An aspartate on a helix of the divalent-cation tolerance protein CutA, from a Planctomycetales bacterium, marked this site, placing a negative charge beside a patch of leucines and glutamines. The binder was a nanobody, numbered here sequentially along its chain rather than by an antibody scheme.

Target sequence: MTEFIELTTTTASEQEARELAQLLVDQRLAACVHISGPIRSIYRWQGELCDAVEFHCSIKSLAAHAAQLMQLIRQAHSYDTPQIIVIPVTDCDPSYAQWWREQVAPDDSR

Starting nanobody: QVQLVESGGGLVQAGGSLRLSCAASGSFTRILAAGWYRQAPGKERELVAAIIGDGFKIYADSVKGRFTISRDNAKNTVYLQMNSLKPEDTAVYYCNFYLRFKYGGRRYIQRYWGKGTPVTVSS

Backbone model:
């Protein structure tokens, strides 16, 4: 099992991305959130080809928190159907991994 | 607009117990996270405990096993039961809410702090 995950989502504005990032880091559900953008999103929705500007969030956390992260992001997100993808991290720098563990709430149900 | 009503706190001897409460009211649509931070003299504010989302709980290592956070969703109130208090627990305790709003079709998140509740644990 992989210990770490990168969870990604997109928001309609940089302000929304920053609000989400602050929530996740403050609550120790993420070690770090990288916000990039603007990005251009091309997709089909309800039969129409859409072309939108969005902001990408890359959320560093633990696999043990994936369910809580997805639930909280759905509750916080401005979209009714947000893109939320969980990507397992197969390896990372040992010093970075140690810092990462220190920032995120432990996988302890107490 | 949001109002936080804090109660509890005070002076207690080491080994004693206190219970803090904090109730949120206002036009928010959802509580995303609620909990307690504390700031001791000469130190930075630190997270003590939080309830997140549908009930996931987080505790600082220094209070684990001694403090219990709980929530009454019907009253939008969070509680911190502090047992086996130590002089090192002396601080001002601030309740904290992350609230989601819906206004004019827009949704956003705001963080709110309580005024602070002094707790003094004497030896």
């Amino acid at each position: 099992m992989t210990e770490f995950i990168e969870l990604t989502t997109t928001t309609a504005s940089e302000q929304e991305a920053r609000e989400l990032a602050q929530l996740l880091v403050d609550q120790r559900l993420a070690a770090c959130v990288h916000i990039s953008g603007p990005i251009r999103s091309i997709y089909r929705w309800q039969g129409e080809l859409c072309d939108a500007v969005e902001f990408h969030c890359s959320i560093k956390s633990l696999a043990a928190h994936a369910a809580q992260l997805m639930q909280l992001i759905r509750q916080a997100h401005s979209y009714d159907t947000p893109q939320i993808i969980v990507i397992p991290v197969t390896d990372c720098d040992p010093s970075y991994a140690q810092w990462w563990r220190e920032q995120v709430a432990p996988d302890d149900s107490r | 607009q949001v109002q936080l009503v804090e109660s509890g706190g005070g002076l207690v001897q080491a080994g004693g117990s206190l219970r803090l409460s904090c109730a949120a009211s206002g036009s928010f649509t959802r509580i995303l996270a609620a909990g307690w931070y504390r700031q001791a003299p000469g130190k930075e504010r630190e997270l003590v405990a939080a309830i997140i989302g549908d009930g996931f709980k987080i505790y600082a290592d220094s209070v684990k096993g001694r403090f219990t956070i709980s929530r009454d969703n019907a009253k939008n109130t969070v509680y911190l039961q502090m047992n086996s208090l130590k002089p090192e627990d002396t601080a001002v305790y601030y309740c904290n809410f992350y609230l989601r709003f819906k206004y004019g079709g827009r949704r956003y998140i705001q963080r709110y702090w309580g005024k602070g509740t002094p707790v003094t644990v004497s030896s």

All structures and binding changes came from computer prediction, not from experiments. In the starting model, that aspartate, target Asp26, met binder Tyr98 and Arg111, while binder Leu32 lay against target Leu23 and Leu72.

## Round 1: CDR1 and CDR3

With L32F and I109V, the nanobody was predicted to bind far more weakly than the start. Binder Leu32 had nestled among target Leu23, Leu72, Gln75 and Ala76, and binder Ile109 against target Glu19. The variant could not be placed reliably. A phenyl ring may be too bulky for that patch, though the shorter valine could also have contributed.

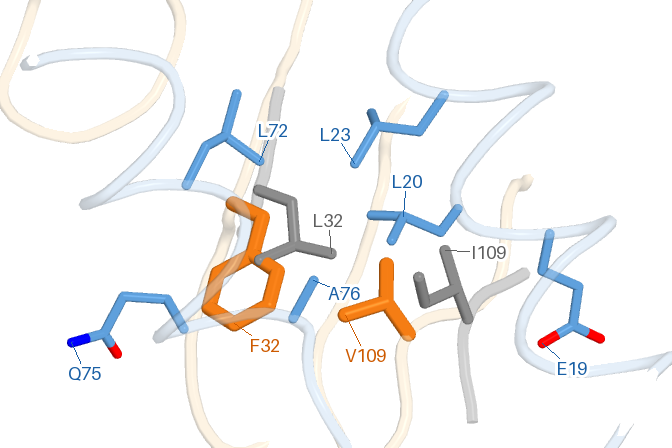
L32F and I109V near target Glu19, Leu23 and Leu72, with old side chains gray, new ones orange and target residues blue. Only one of the repeated predictions is pictured each time, with dashes for its possible hydrogen bonds; a bond that most other predictions lack is treated as absent in the text.

## Round 2: Two tyrosines

R30Y with R100Y was predicted to be neutral, and the start remained the running best. Binder Tyr30 hydrogen-bonded to the backbone of target Gln75, where arginine had only rested. Binder Tyr100 kept the backbone bond to target His77 but lost the one to Gln75, so gain and loss may have cancelled.

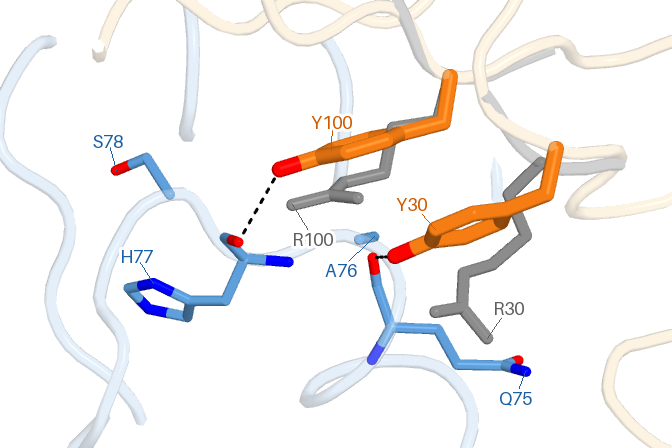
R30Y and R100Y beside target Gln75, Ala76 and His77.

## Round 3: All three loops

L32R, Y59S and R107S were expected to hurt badly, and no dependable binding geometry emerged. They put a charge where binder Leu32 had met the target's leucines and removed the salt bridge from binder Arg107 to target Asp80. Either could be costly, whereas binder Tyr59 had only grazed the target.

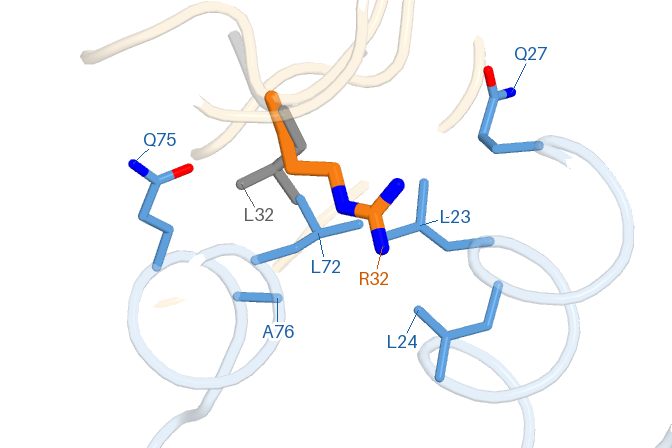
L32R, laid onto the earlier design's pose, among target Leu23, Leu72 and Ala76.

## Round 4: Positions 98 and 100

The variant carrying Y98R and R100I underperformed severely in silico, with no reliable placement. Binder Tyr98 had lain on target Leu23 and hydrogen-bonded to Asp26. Binder Arg100 had donated hydrogen bonds to the target backbone at Gln75 and His77, which an isoleucine side chain cannot do.

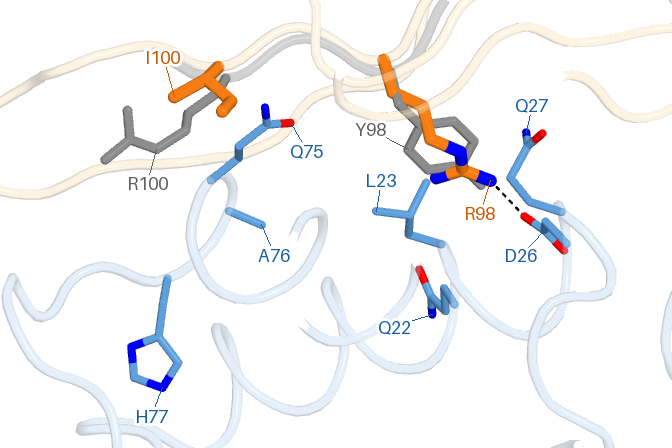
Y98R and R100I near target Leu23, Asp26, Gln75 and His77.

## Round 5: Within CDR2

G53R and K57H were predicted to be deleterious. Binder Arg53 reached target Gln71, while its neighbor, binder Asp54, lost its hydrogen bonds to target Gln71 and Gln75, perhaps crowded out. Binder position 57 stayed peripheral.

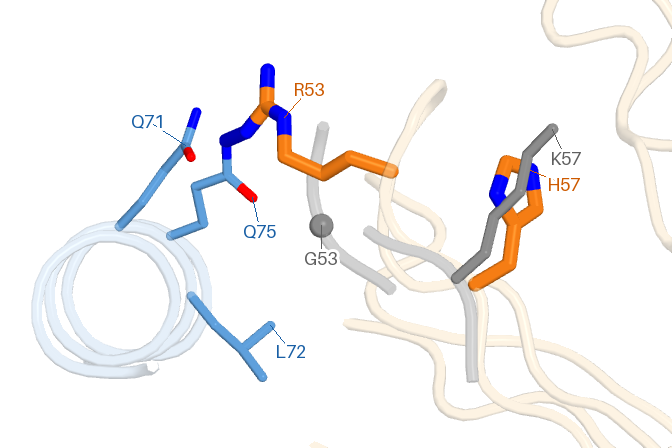
G53R and K57H with target Gln71, Leu72 and Gln75.

## Round 6: Tryptophan and lysine

With F56W and R100K, the nanobody was predicted to bind more tightly and became the running best. In CDR2, Trp56 kept phenylalanine's contacts with target Leu29, His65 and Gln68, reached Leu69 and hydrogen-bonded to Gln68, as its larger ring and NH group allow. Binder Lys100 preserved arginine's bonds to the target backbone. Binder Tyr37 and Asn96 also gained hydrogen bonds to target Asp26 and Gln27, respectively. Neither mutation was tested alone.

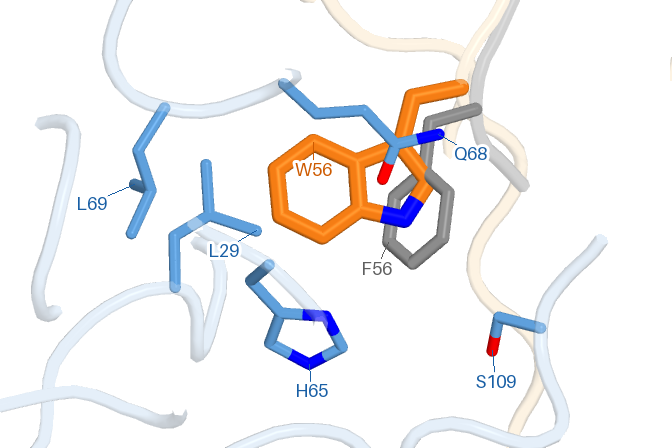
F56W beside target Leu29, His65, Gln68 and Leu69.

## Round 7: Positions 30 and 98

R30Y with Y98D was far inferior by the score, and the complex could not be modelled with confidence. Aspartate removed the ring that had covered target Leu23 and would bring a negative charge toward target Asp26, a plausible source of repulsion. R30Y had earlier been tolerated in another pairing.

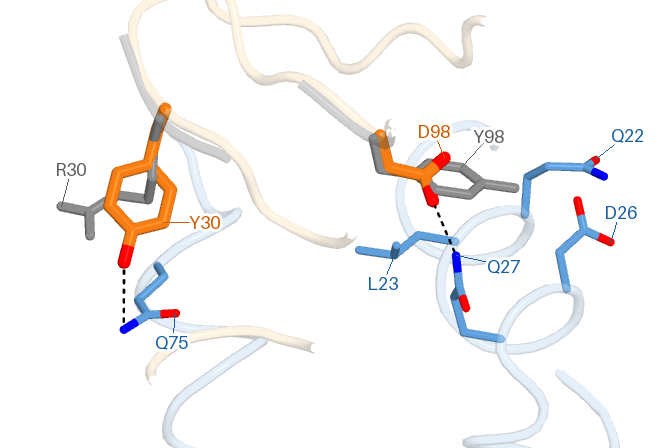
Y98D and R30Y near target Leu23, Asp26 and Gln75.

## Round 8: Isoleucine and glycine

L32I and Y98G were predicted to be strongly deleterious, leaving the binding geometry uncertain. Glycine offers neither tyrosine's ring nor its hydroxyl for target Asp26. Isoleucine branches nearer the backbone than leucine and may fit the target's leucines less well.

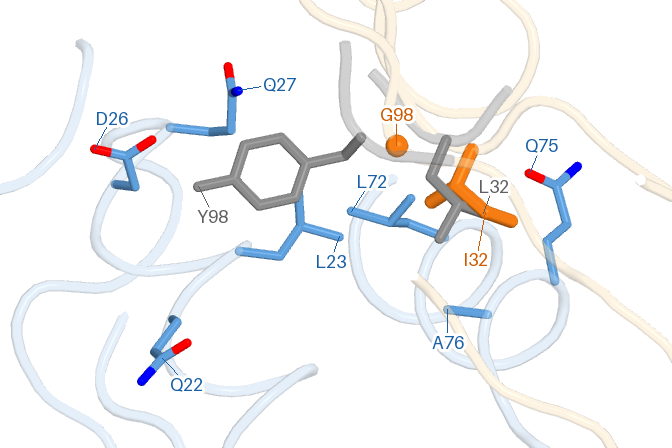
L32I and Y98G with target Leu23, Asp26 and Leu72.

## Round 9: Positions 58 and 107

I58D and R107H outperformed the running best in silico and were carried forward. In CDR2, Ile58 had touched target Leu29 and Ala105; aspartate instead formed a salt bridge with target Arg28 and a hydrogen bond to Ser109, suggesting that this edge suits a polar residue. Binder Trp56 picked up target Ala105 but left Leu69. In CDR3, His107 stayed against target Ser78 without arginine's hydrogen bond.

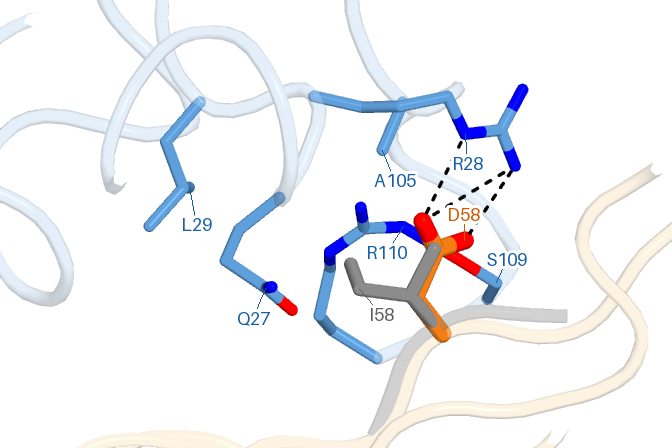
I58D near target Arg28, Leu29, Ala105 and Ser109.

## Round 10: Positions 32, 53 and 100

Together, L32I, G53P and K100G were expected to hurt greatly. Binder Ile32 no longer reached target Leu72, and binder Gly100 gave up lysine's bonds to the target backbone. Binder Pro53 made only glancing contact, while the adjacent Asp54 lost a backbone hydrogen bond to target Gln71. These losses may have added up.

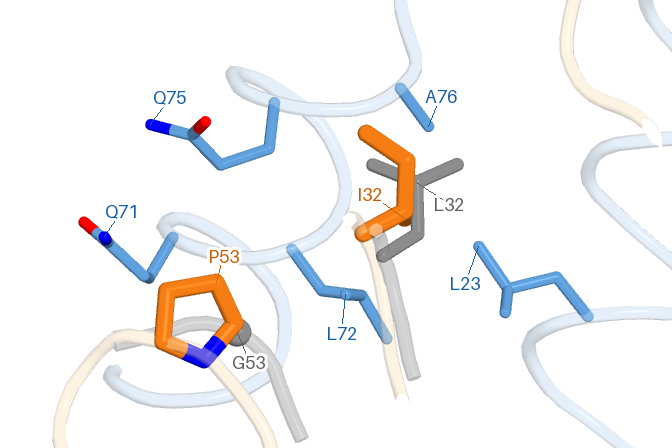
L32I and G53P beside target Leu23, Gln71 and Leu72.

## Round 11: Smaller side chains

I52V, H107T and Y108H were predicted to be beneficial and joined the running best. In CDR2, Val52 kept isoleucine's contacts with target Gln27 and Leu72. In CDR3, Thr107 still touched target Ser78 and added a backbone hydrogen bond to target Gln15. Binder His108 hydrogen-bonded to that same glutamine, where tyrosine had only leaned, and binder Ile109 gained target Leu20. The loop may thus have been better seated along the helix.

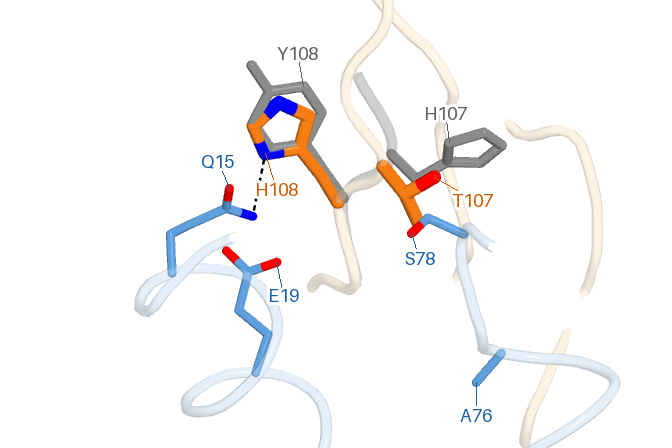
H107T and Y108H near target Gln15, Glu19 and Ser78.

## Round 12: CDR1 and CDR2

T29K, V52L and D54T were predicted to be neutral and were not kept. Binder Leu52 additionally reached target Leu29. Binder Thr54 exchanged aspartate's hydrogen bonds to target Gln71 and Gln75 for one to Gln68 and contact with Leu72, apparently an even trade. Binder position 29 made no lasting contact before or after.

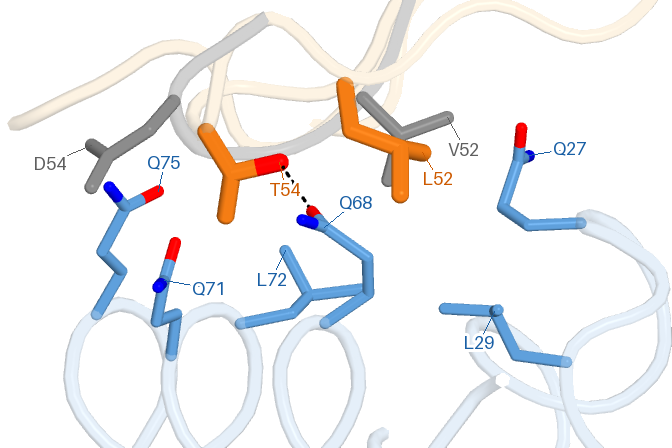
D54T and V52L with target Leu29, Gln68, Gln71 and Leu72.

## Round 13: Positions 29, 54 and 103

T29K, D54T and Y103E roughly matched the running best in silico, so it stayed unchanged. Binder Thr54 again switched to target Gln68, while binder Lys29 and Glu103 had no steady partners, which may explain why their charges mattered little.

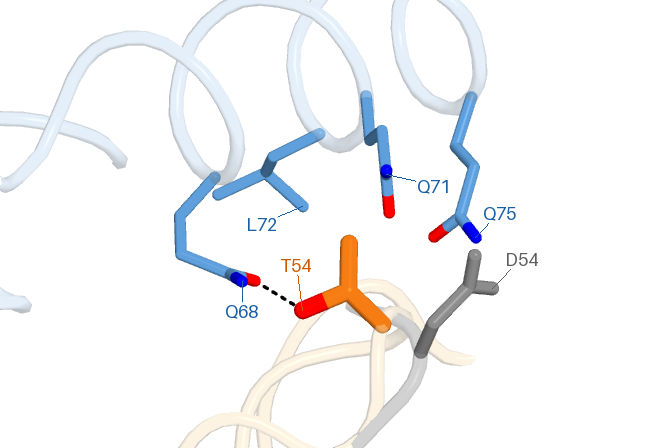
D54T among target Gln68, Gln71, Leu72 and Gln75.

## Round 14: Positions 52 and 111

With V52L and R111E, the design was predicted to bind more weakly. Binder Leu52 touched the same residues as valine. In CDR3, Glu111 replaced a salt bridge to target Asp26 with a nearby like charge, and binder Asp54 lost its bond to target Gln75. Repulsion was a plausible cause, although R111E was not isolated.

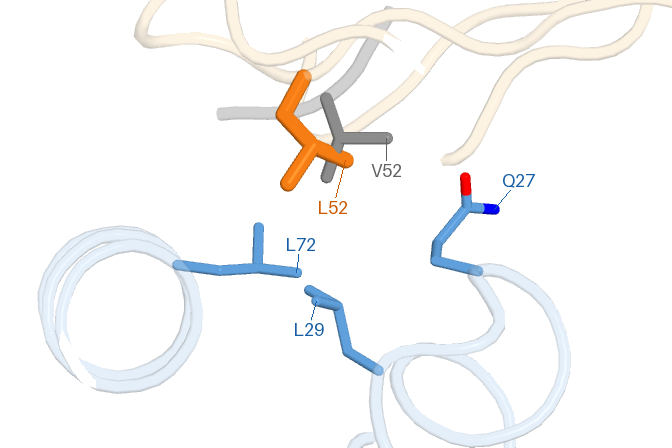
V52L beside target Gln27, Leu29 and Leu72.

## Round 15: Replacing two tyrosines

Y59F with Y98R was greatly inferior by the score. Binder Arg98 still lay on target Leu23 and formed a salt bridge with Asp26, while binder position 59 remained marginal. Binder Leu47 and Arg111 lost packing against target Arg28 and Asp26, respectively, but the contacts did not readily explain so large a drop.

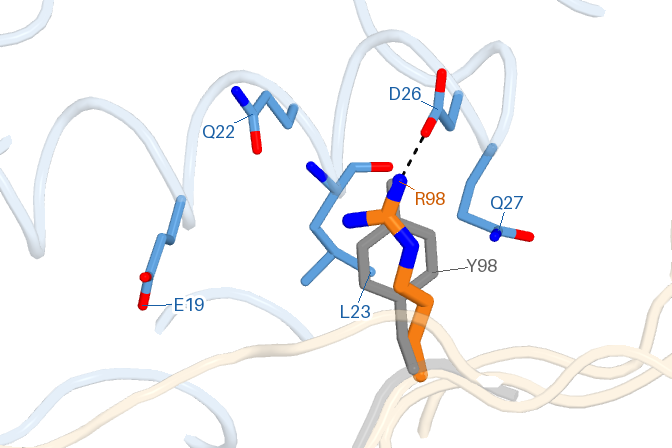
Y98R near target Leu23, Asp26 and Gln27.

## Round 16: CDR2 and CDR3

W56N, I109H and Q110A were predicted to be highly deleterious, and no trustworthy complex resulted. Binder Trp56 had covered target Leu29, Gln68 and Ala105, and binder Ile109 had lain along target Glu19, Leu20 and Leu23. Polar replacements probably suit these surfaces poorly. Binder Gln110 had lacked a stable contact.

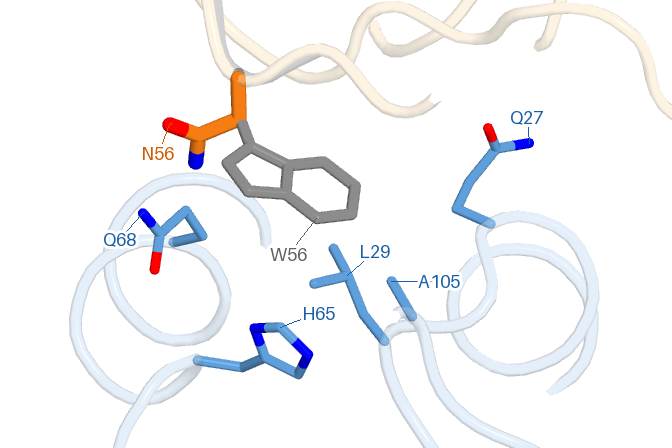
W56N, laid onto the earlier design's pose, near target Leu29, Gln68 and Ala105.

## Round 17: Positions 32 and 98

L32I with Y98H underperformed by a wide margin in silico. Both residues kept their partners, and binder His98 added a hydrogen bond to target Gln27. Binder Ile109 shifted its packing from target Glu19 and Leu20 to Ala76, which binder Lys100 no longer touched. These modest changes left the size of the loss unexplained.

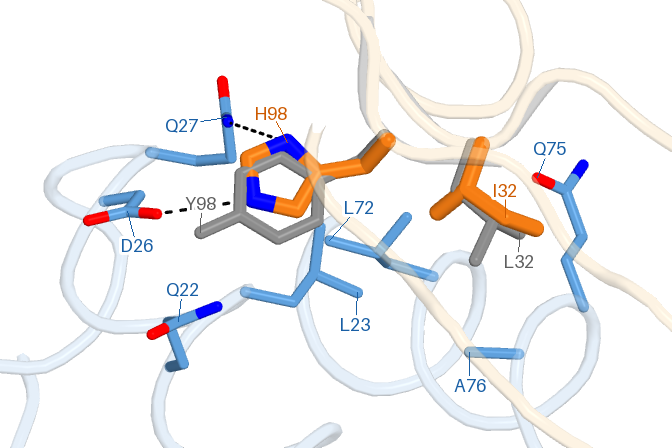
L32I and Y98H with target Leu23, Asp26, Gln27 and Leu72.

## The resulting design

The best design came from round 11 and carried I52V, F56W, I58D, R100K, R107T and Y108H. It was predicted to bind far more tightly than the start, with a confidently modelled interface.

Final nanobody: QVQLVESGGGLVQAGGSLRLSCAASGSFTRILAAGWYRQAPGKERELVAAIVGDGWKDYADSVKGRFTISRDNAKNTVYLQMNSLKPEDTAVYYCNFYLKFKYGGRTHIQRYWGKGTPVTVSS

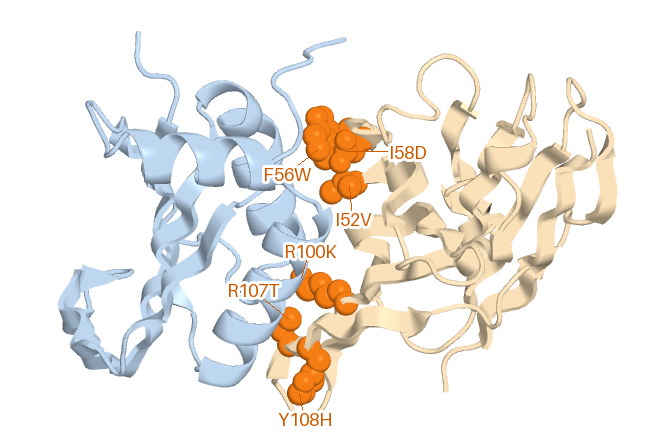
The whole final complex, with the target pale blue, the binder pale orange and side chains that differ from the start as orange spheres.

The predictions favored a core of binder Leu32 on target Leu23 and Leu72, with binder Tyr98 and a positive Arg111 at target Asp26. Every variant altering position 32 or 98 fared far worse, even with conservative replacements, though each carried other mutations too.

Around that core, they favored a large aromatic at binder position 56, an acid at 58 facing target Arg28, aliphatic residues at 52 and 109, a donor at 100 for the target backbone, and polar residues at 107 and 108 near target Gln15. These preferences all came from combined mutations. The predictions argued against an acid facing target Asp26, bulk at binder position 53, loss of hydrogen bonding at 100, and polar replacements at 56 and 109.